Target: YlxR domain-containing protein from Chloroflexota (possibly one domain of it).

Target sequence: MAKKQGHRPKHVPQRTCIVCRQKTDKRRLTRIVRTPEQQVVVDKTGKQNGRGAYVCDQPACWQKISSQPSILNQALKTTVSSENLAEIAIQAPVTAVAEQNELGHG

Starting nanobody, numbered sequentially along the chain: QVQLVESGGGLVQAGGSLRLSCAVSGRYFDRLSVGWFRQAPGKEREFVAGILAGSGSTYVADSAKGRFTISRDNAKNSVYLQMDSLKPEDTALYYCAAAPVLFLDNLPDGGQYHYWGQGTQVTVSS

Co-folded model of the target and the binder:
């Protein structure tokens, strides 16, 4: 019975959230990519070519990239339009939106 | 890409009812708050009612309170505006609009909504 006590060499790749700067399992992060065609999209597969940035699943991090476009602009070295940012925001993980507080009314 | 299609407008007698529908395309419906706005000729667009993503909390403008009810059907990716006790003053082009809940911090503020339908006409005769 050789090799029963071998280590599990499982090492889950980690990435740093561009907002909170914490390292975590990249499966808990959303990759946002600037493609060679200069489009900024959410990369659901992790296979899109281009400059990538990662955002974790915390509500505060998603709120911040929505309210402060400079965070993505700097990370991706581009200018993300308001319309493009909205398209990114709707693709936030469910956990990022489920904890939103009630919004004010006029 | 998010697209909104309104339906259910028409001509109705004062005191009558209409139900407006807003069908929202795409797989991200559960992240979108939806608002109904209206605009009569020569008037500014005004908020009518809205429903938040997440909490599902609803808000109705004072002019429609007690008469209009907004609801959400996640299975059909749709939002409805039930309009009862209609008045001639309710005559307007009604738009549904959507915004990511993460962008929206003042639900009546139409400037915060990124996706708009083309509108459905509601005409209330006296």

All structures and binding outcomes here are computed, not measured.

## Variant 1

What does Leu32→Phe + Phe103→Leu + Tyr115→Phe do to the starting design? Leu32 in CDR1 touches the target's Ile90. In CDR3, Phe103 lies against the target's Ser66, Leu85 and Ala86, and Tyr115 hydrogen-bonds to its Glu87.

Result: Predicted binding is about the same, and the start remains the working design. Phe115 lacks tyrosine's hydrogen-bonding hydroxyl, but the pose is too uncertain to show the consequences.

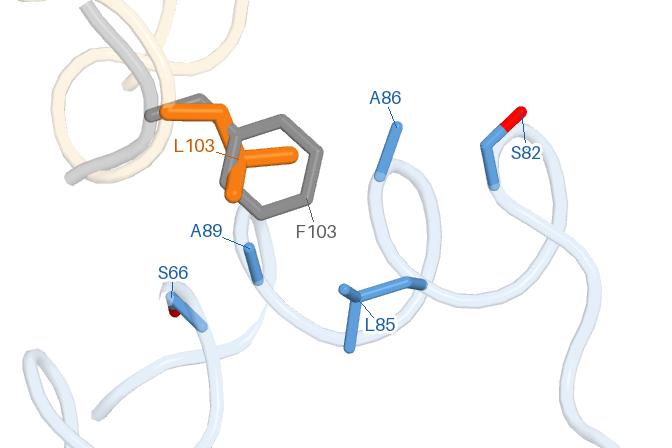
Phe103→Leu near the target's Ser66, Leu85 and Ala86, with the old side chain gray, the new one orange and target residues blue. These views use one predicted model apiece and draw its polar contacts as dashes; the text goes by what most predictions agree on, which may be fewer bonds.

## Variant 2

How does Leu102→Phe + Asp105→Glu + Gln112→Leu fare in CDR3? Leu102 meets the target's Trp62, Val97 and Gln100, and its backbone hydrogen-bonds to Gln63. Asp105 grazes the target's Leu103 and Gly104; Gln112 has no stable contact.

Result: This is a better predicted binder and becomes the working design. Phe102 keeps leucine's contacts and adds side-chain contact with the target's Gln63, Ala92 and Ala96. Glu105 only brushes the target, and Leu112 stays clear. The larger ring plausibly fills a mostly nonpolar site more fully, though it is not tested alone.

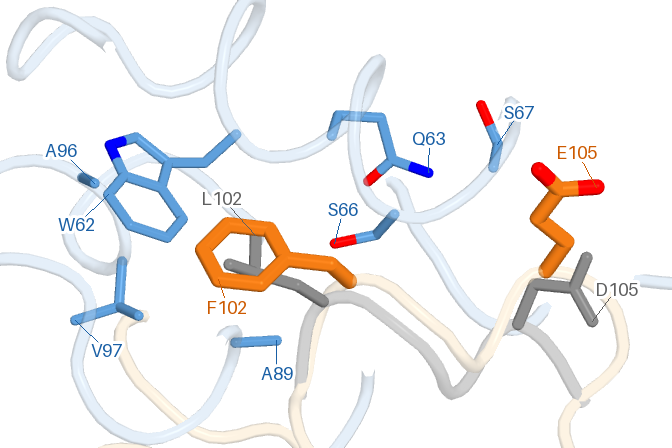
Leu102→Phe + Asp105→Glu with the target's Trp62, Gln63, Ala96 and Val97.

## Variant 3

What follows from Leu52→Ile + Val101→Ile + Tyr115→Asp? Leu52 in CDR2 touches the target's Leu103, Val101 in CDR3 meets its Val97 and Gln100, and Tyr115 bonds to its Glu87.

Result: Expected affinity is essentially unchanged, so the edits are dropped. The binder shifts: Ile52 reaches the target's Ala96, Ile101 skims its Gln63 and Ala96, and Asp115 loses contact. Phe102 gains the target's Val94 while Pro100 leaves its Ala86, so gains and losses may cancel.

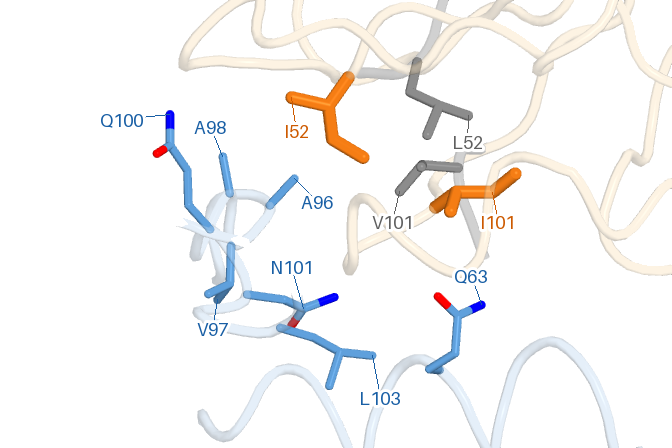
Val101→Ile + Leu52→Ile near the target's Gln63, Ala96, Val97 and Leu103.

## Variant 4

What happens with Phe102→Thr + Phe103→Tyr? Phe102 sits among the target's Trp62, Gln63, Ala92, Ala96, Val97 and Gln100, while Phe103 covers its Ser66, Leu85, Ala86 and Ala89.

Result: The variant underperforms badly in silico and is set aside. No reliable pose emerges. Threonine offers much less nonpolar surface and tyrosine brings a hydroxyl to a largely nonpolar patch; either could contribute.

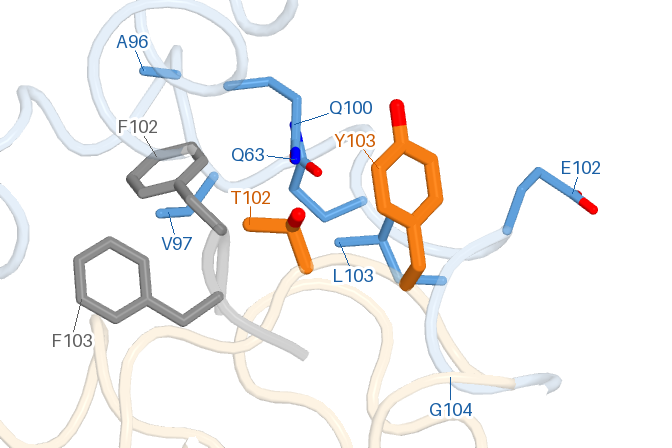
Phe102→Thr + Phe103→Tyr, laid onto the working design's pose, near the target's Gln63, Ala96 and Val97.

## Variant 5

How does the target respond to Arg31→Tyr + Ser55→Asp? Arg31 in CDR1 hydrogen-bonds to the backbone of the target's Ile90 and Ala92 and rests against Ile90 and Val97. Ser55 in CDR2 touches the target's Asn101.

Result: The pair is expected to reduce affinity sharply and is not kept. The binder's placement is uncertain. Arginine can donate hydrogen bonds to several backbone carbonyls at once, which tyrosine cannot match, so its loss is the likelier cause.

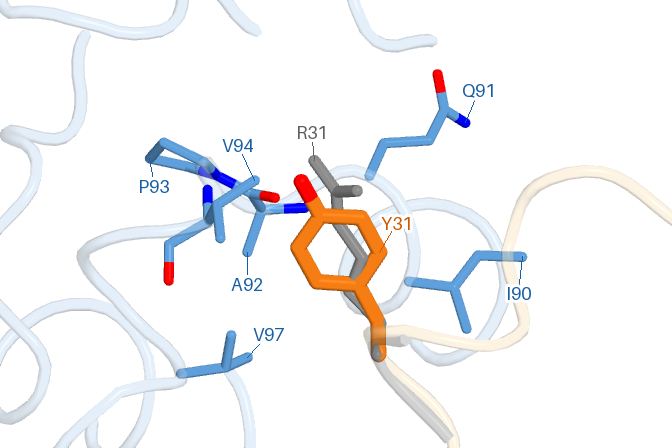
Arg31→Tyr, laid onto the working design's pose, beside the target's Ile90, Ala92 and Val97.

## Variant 6

What comes of Gly54→Asn + Val101→Gly + Phe102→Leu? Gly54 in CDR2 brushes the target's Val97 and Ala98, Val101 meets its Val97 and Gln100, and Phe102 occupies the site by its Trp62.

Result: A poorer predicted binder emerges, and the working design stands. The model cannot place it with confidence. Trimming adjacent nonpolar side chains while adding a flexible glycine may loosen CDR3.

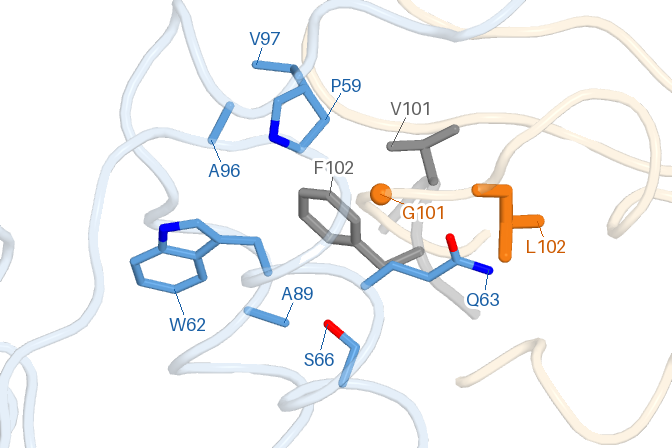
Phe102→Leu + Val101→Gly near the target's Trp62, Gln63 and Val97.

## Variant 7

What is the effect of Tyr28→Phe + Leu107→Arg? Tyr28 in CDR1 lies along the target's Ile90 and Gln91; Leu107 in CDR3 just reaches its Gly104.

Result: It underperforms by a wide margin in silico and is discarded. With no dependable pose, the contacts cannot say whether the missing hydroxyl or the new charge is responsible.

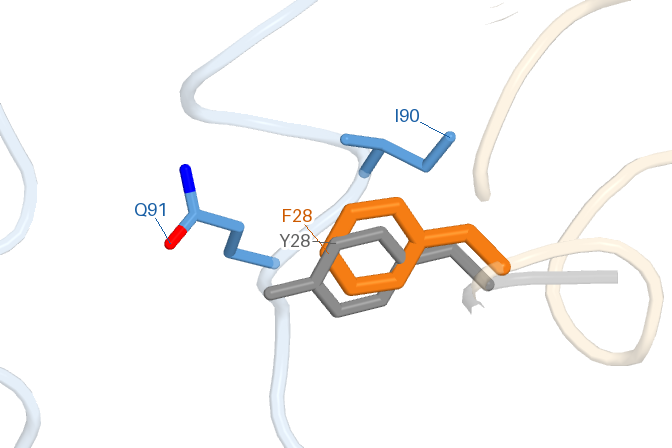
Tyr28→Phe beside the target's Ile90 and Gln91.

## Variant 8

Where does Pro100→Met + Phe102→Leu + Tyr115→Met lead? Pro100 in CDR3 rests on the target's Ala86, Ala89 and Ile90, Phe102 adjoins its Trp62, and Tyr115 bonds to its Glu87.

Result: This is a much poorer predicted binder, and none of the edits survives. Its pose is unresolved. Methionine may be too long for position 100, close against a target helix, although the other edits cloud that reading.

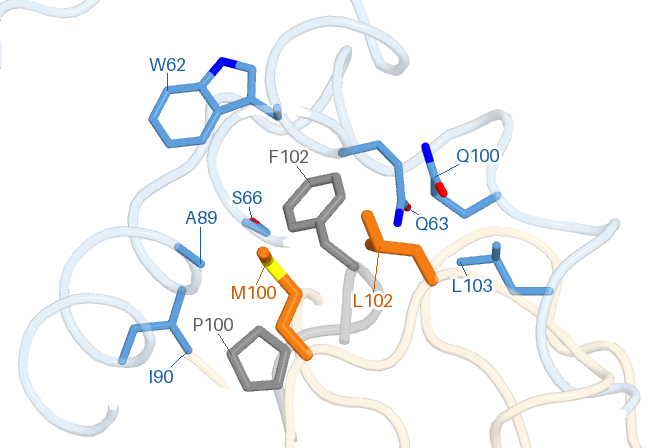
Phe102→Leu + Pro100→Met, laid onto the working design's pose, near the target's Trp62, Ala89 and Ile90.

## Variant 9

How does Leu32→Tyr + Ser57→Arg + Phe102→Pro compare? Leu32 lightly touches the target's Ile90, and Ser57 in CDR2 grazes its Asn101. Phe102 contacts the target's Trp62 site and hydrogen-bonds through its backbone to Gln63.

Result: These edits are expected to reduce affinity and are left behind. No trustworthy pose is found. Proline lacks both the ring's reach and a backbone NH, so it may disrupt either interaction.

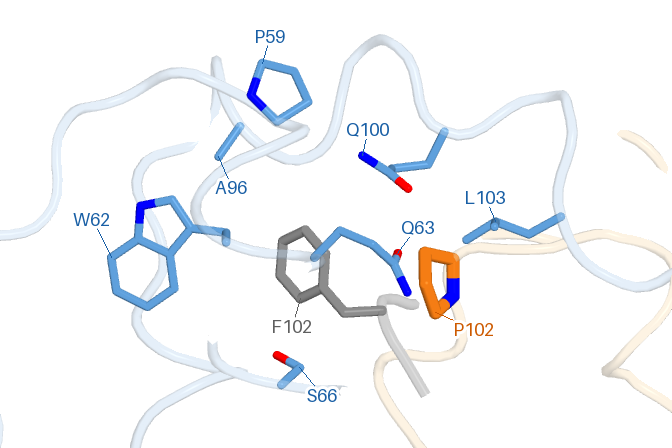
Phe102→Pro, laid onto the working design's pose, near the target's Trp62, Gln63 and Ala96.

## Variant 10

What does Tyr59→Phe + Phe103→Trp + Leu107→Ser bring? Tyr59 in CDR2 hydrogen-bonds to the backbone of the target's Leu103 and touches its His105. Phe103 covers the patch around the target's Ala86, and Leu107 skims its Gly104.

Result: The working design outperforms this variant in silico and stays. The new pose is doubtful. Phe59 has no hydroxyl to bond with, and tryptophan may be too bulky for the patch.

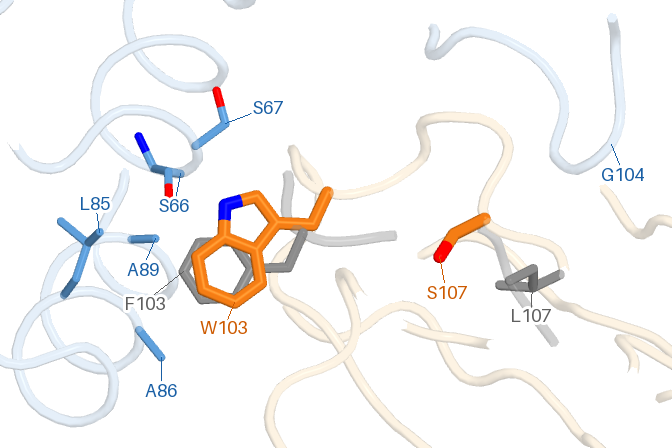
Phe103→Trp + Leu107→Ser with the target's Ser66, Leu85, Ala86 and Gly104.

## Variant 11

What happens under Val101→Ala + Phe102→Leu? Both binder residues touch the target's Val97 and Gln100, and Phe102 also reaches its Trp62, Gln63, Ala92 and Ala96.

Result: Predicted binding holds about level, and the working design is retained. The pose moves: Leu102 loses steady contact, Ala101 takes over the target's Trp62 and Gln63, and Phe103 leaves the target's Ser66 for Pro59 and Ala60. Rearrangement apparently can compensate for losing the ring at 102.

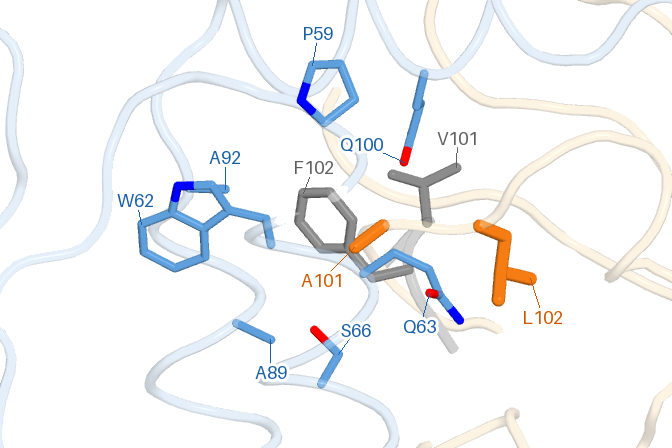
Phe102→Leu + Val101→Ala near the target's Pro59, Trp62 and Gln63.

## Variant 12

How does Phe102→Asn + Phe103→Leu perform? The binder's two rings contact the target around Trp62 and Ala86, respectively.

Result: It is a poorer predicted binder and is not adopted. The pose cannot be pinned down. Leu103 was part of a neutral outcome in variant 1, which casts more suspicion on polar asparagine in a mostly nonpolar site.

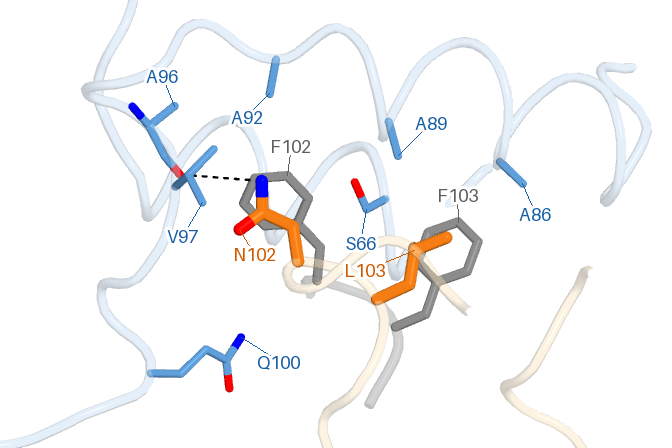
Phe102→Asn + Phe103→Leu near the target's Ala86, Ala89, Ala96 and Val97.

## Variant 13

What does Leu52→Lys + Asn106→Leu change? Leu52 rests against the target's Leu103, and Asn106 in CDR3 brushes the target's Gly106.

Result: The pair is expected to enhance affinity and joins the working design. Neither new side chain holds a steady contact with the target, so the contacts leave the gain unexplained.

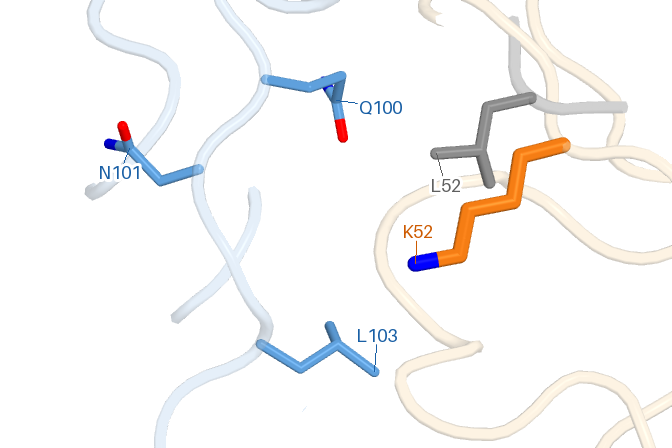
Leu52→Lys near the target's Gln100, Asn101 and Leu103.

## Variant 14

What follows from Ser55→Asp + Ala99→Gly + Pro100→Ser? Ser55 and CDR3's Ala99 have no stable target contact at this stage; Pro100 lies on the target's Ala86, Ala89 and Ile90.

Result: The variant far outperforms the working design in silico and replaces it. In a shifted pose, Asp55 touches the target's Glu99, Gly99 makes no steady contact, and Ser100 touches the target's Ala89 and forms a backbone hydrogen bond to Gln63. Phe103 moves from the target's Ser66 and Leu85 to Pro59, Ala60 and Gln63.

Glycine and the removal of proline may let CDR3 settle differently, though no edit is isolated. Asp55 also appeared in variant 5, so its value may depend on context.

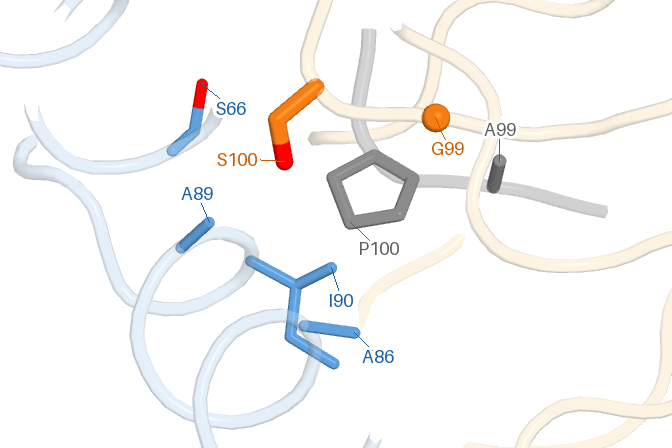
Pro100→Ser + Ala99→Gly near the target's Ala86, Ala89 and Ile90.

## Variant 15

How does Gly54→Phe + Phe103→Tyr + Leu112→Phe fare? Gly54 grazes the target's Val97, Phe103 lies on its Pro59, Ala60 and Gln63, and Leu112 brushes its Gln63 and Ser67.

Result: Expected affinity drops steeply, and the edits are rejected. Yet Phe54 contacts the target's Val94 and Val97, Tyr103 hydrogen-bonds to its Ala60 backbone, and Phe112 presses against its Gln63 and Ser67. Meanwhile Tyr103 leaves the target's Gln63, and Tyr28 loses a hydrogen bond to its Lys44 and contact with Gln91. The added bulk may disturb the wider fit.

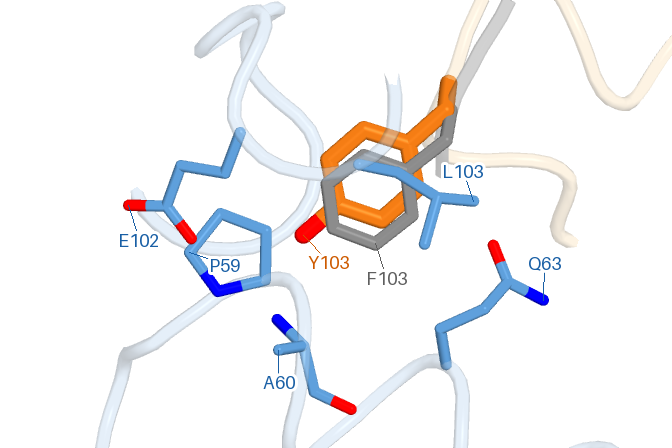
Phe103→Tyr beside the target's Pro59, Ala60 and Gln63.

## Variant 16

What is the effect of Ser57→Thr + Phe103→His? Ser57 now has no lasting target contact, while Phe103 meets the target's Pro59, Ala60 and Gln63.

Result: This variant underperforms in silico, leaving the working design in place. Thr57 stays clear, and His103 touches the same residues as before. A smaller, more polar ring probably gains less from covering proline and alanine.

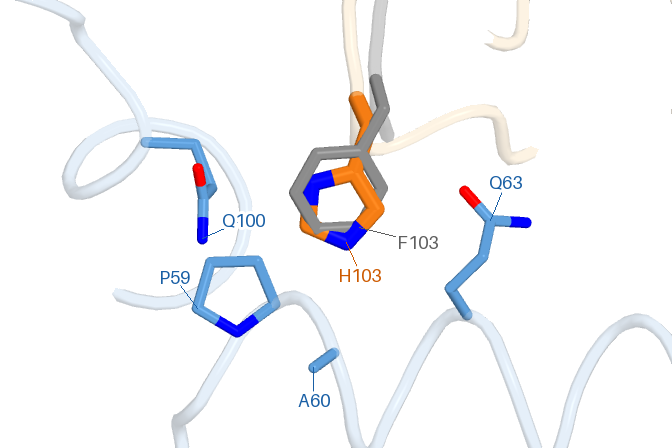
Phe103→His beside the target's Pro59, Ala60 and Gln63.

## Variant 17

What comes of Lys52→Arg + Ser57→Trp + Leu112→Phe? Lys52 skims the target's Val97 and Glu99, Ser57 has no steady partner, and Leu112 grazes the target's Gln63 and Ser67.

Result: The combination is a poorer predicted binder and is dropped. Arg52 brushes the target's Gln100 and Asn101, Trp57 brushes its Glu102, and Phe112 contacts its Gln63 and Ser67 more fully. The contacts do not explain the decline.

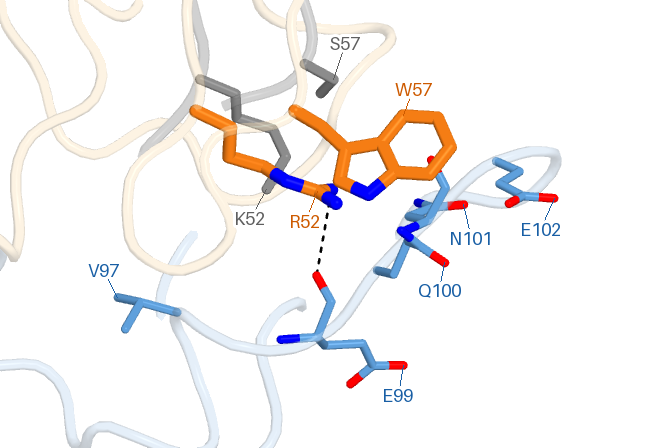
Lys52→Arg + Ser57→Trp near the target's Glu99, Gln100, Asn101 and Glu102.

## Variant 18

Where does Ser100→Gly + Phe102→Tyr + Leu112→Ile lead? Ser100 and Phe102 both make backbone hydrogen bonds to the target's Gln63, their side chains sitting by its Ala89 and Trp62, respectively. Leu112 lightly touches the target's Gln63 and Ser67.

Result: The edits are expected to reduce affinity greatly and are not kept. No clear pose forms. Consecutive glycines could leave CDR3 too floppy, or tyrosine's hydroxyl may suit the nonpolar site poorly.

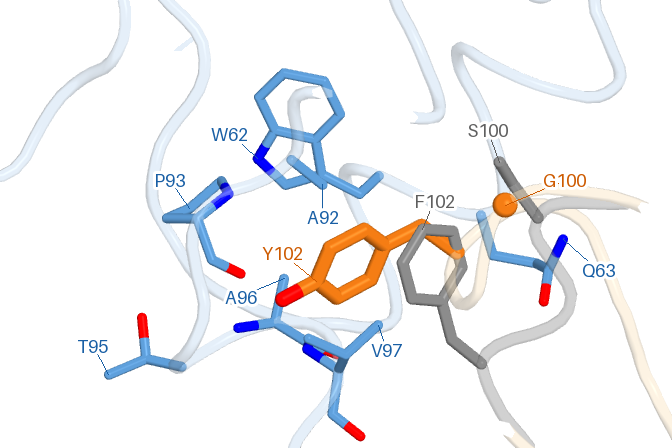
Phe102→Tyr + Ser100→Gly, laid onto the working design's pose, near the target's Trp62, Gln63 and Ala96.

## The final design

Variant 14 is the best overall, a far better predicted binder than the start, with a confidently modelled interface. It carries Leu52→Lys + Ser55→Asp + Ala99→Gly + Pro100→Ser + Leu102→Phe + Asp105→Glu + Asn106→Leu + Gln112→Leu.

Final sequence: QVQLVESGGGLVQAGGSLRLSCAVSGRYFDRLSVGWFRQAPGKEREFVAGIKAGDGSTYVADSAKGRFTISRDNAKNSVYLQMDSLKPEDTALYYCAAGSVFFLELLPDGGLYHYWGQGTQVTVSS

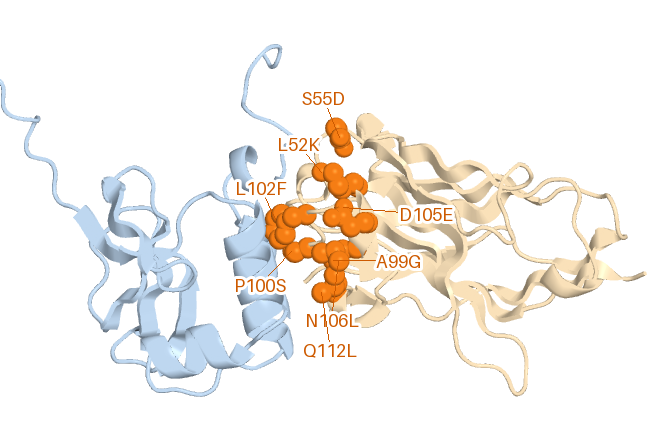
The whole final complex, with the target pale blue, the binder pale orange and side chains that differ from the start as orange spheres.

## What this target wants

The predictions favor two nonpolar rings in CDR3: Phe102 among the target's Trp62, Gln63, Ala92, Ala96 and Val97, and Phe103 over its Pro59, Ala60 and Gln63. They also favor small residues at binder positions 99 and 100, with the backbones of Ser100 and Phe102 hydrogen-bonding to the target's Gln63. The binder's Leu106 touches that glutamine too, and His114 and Tyr115 rest on the target's Ala86.

In CDR1, the predictions favor keeping Tyr28, Arg31 and Leu32 around the target's Ile90, with the tyrosine hydrogen-bonding to its Lys44 and the arginine to its Ala92 backbone.

They disfavor polar residues or proline at binder position 102, tyrosine, histidine or tryptophan at 103, methionine or glycine at 100, and added bulk at 54, 57 and 112. Every variant combines several edits, so these preferences are inferred from combinations.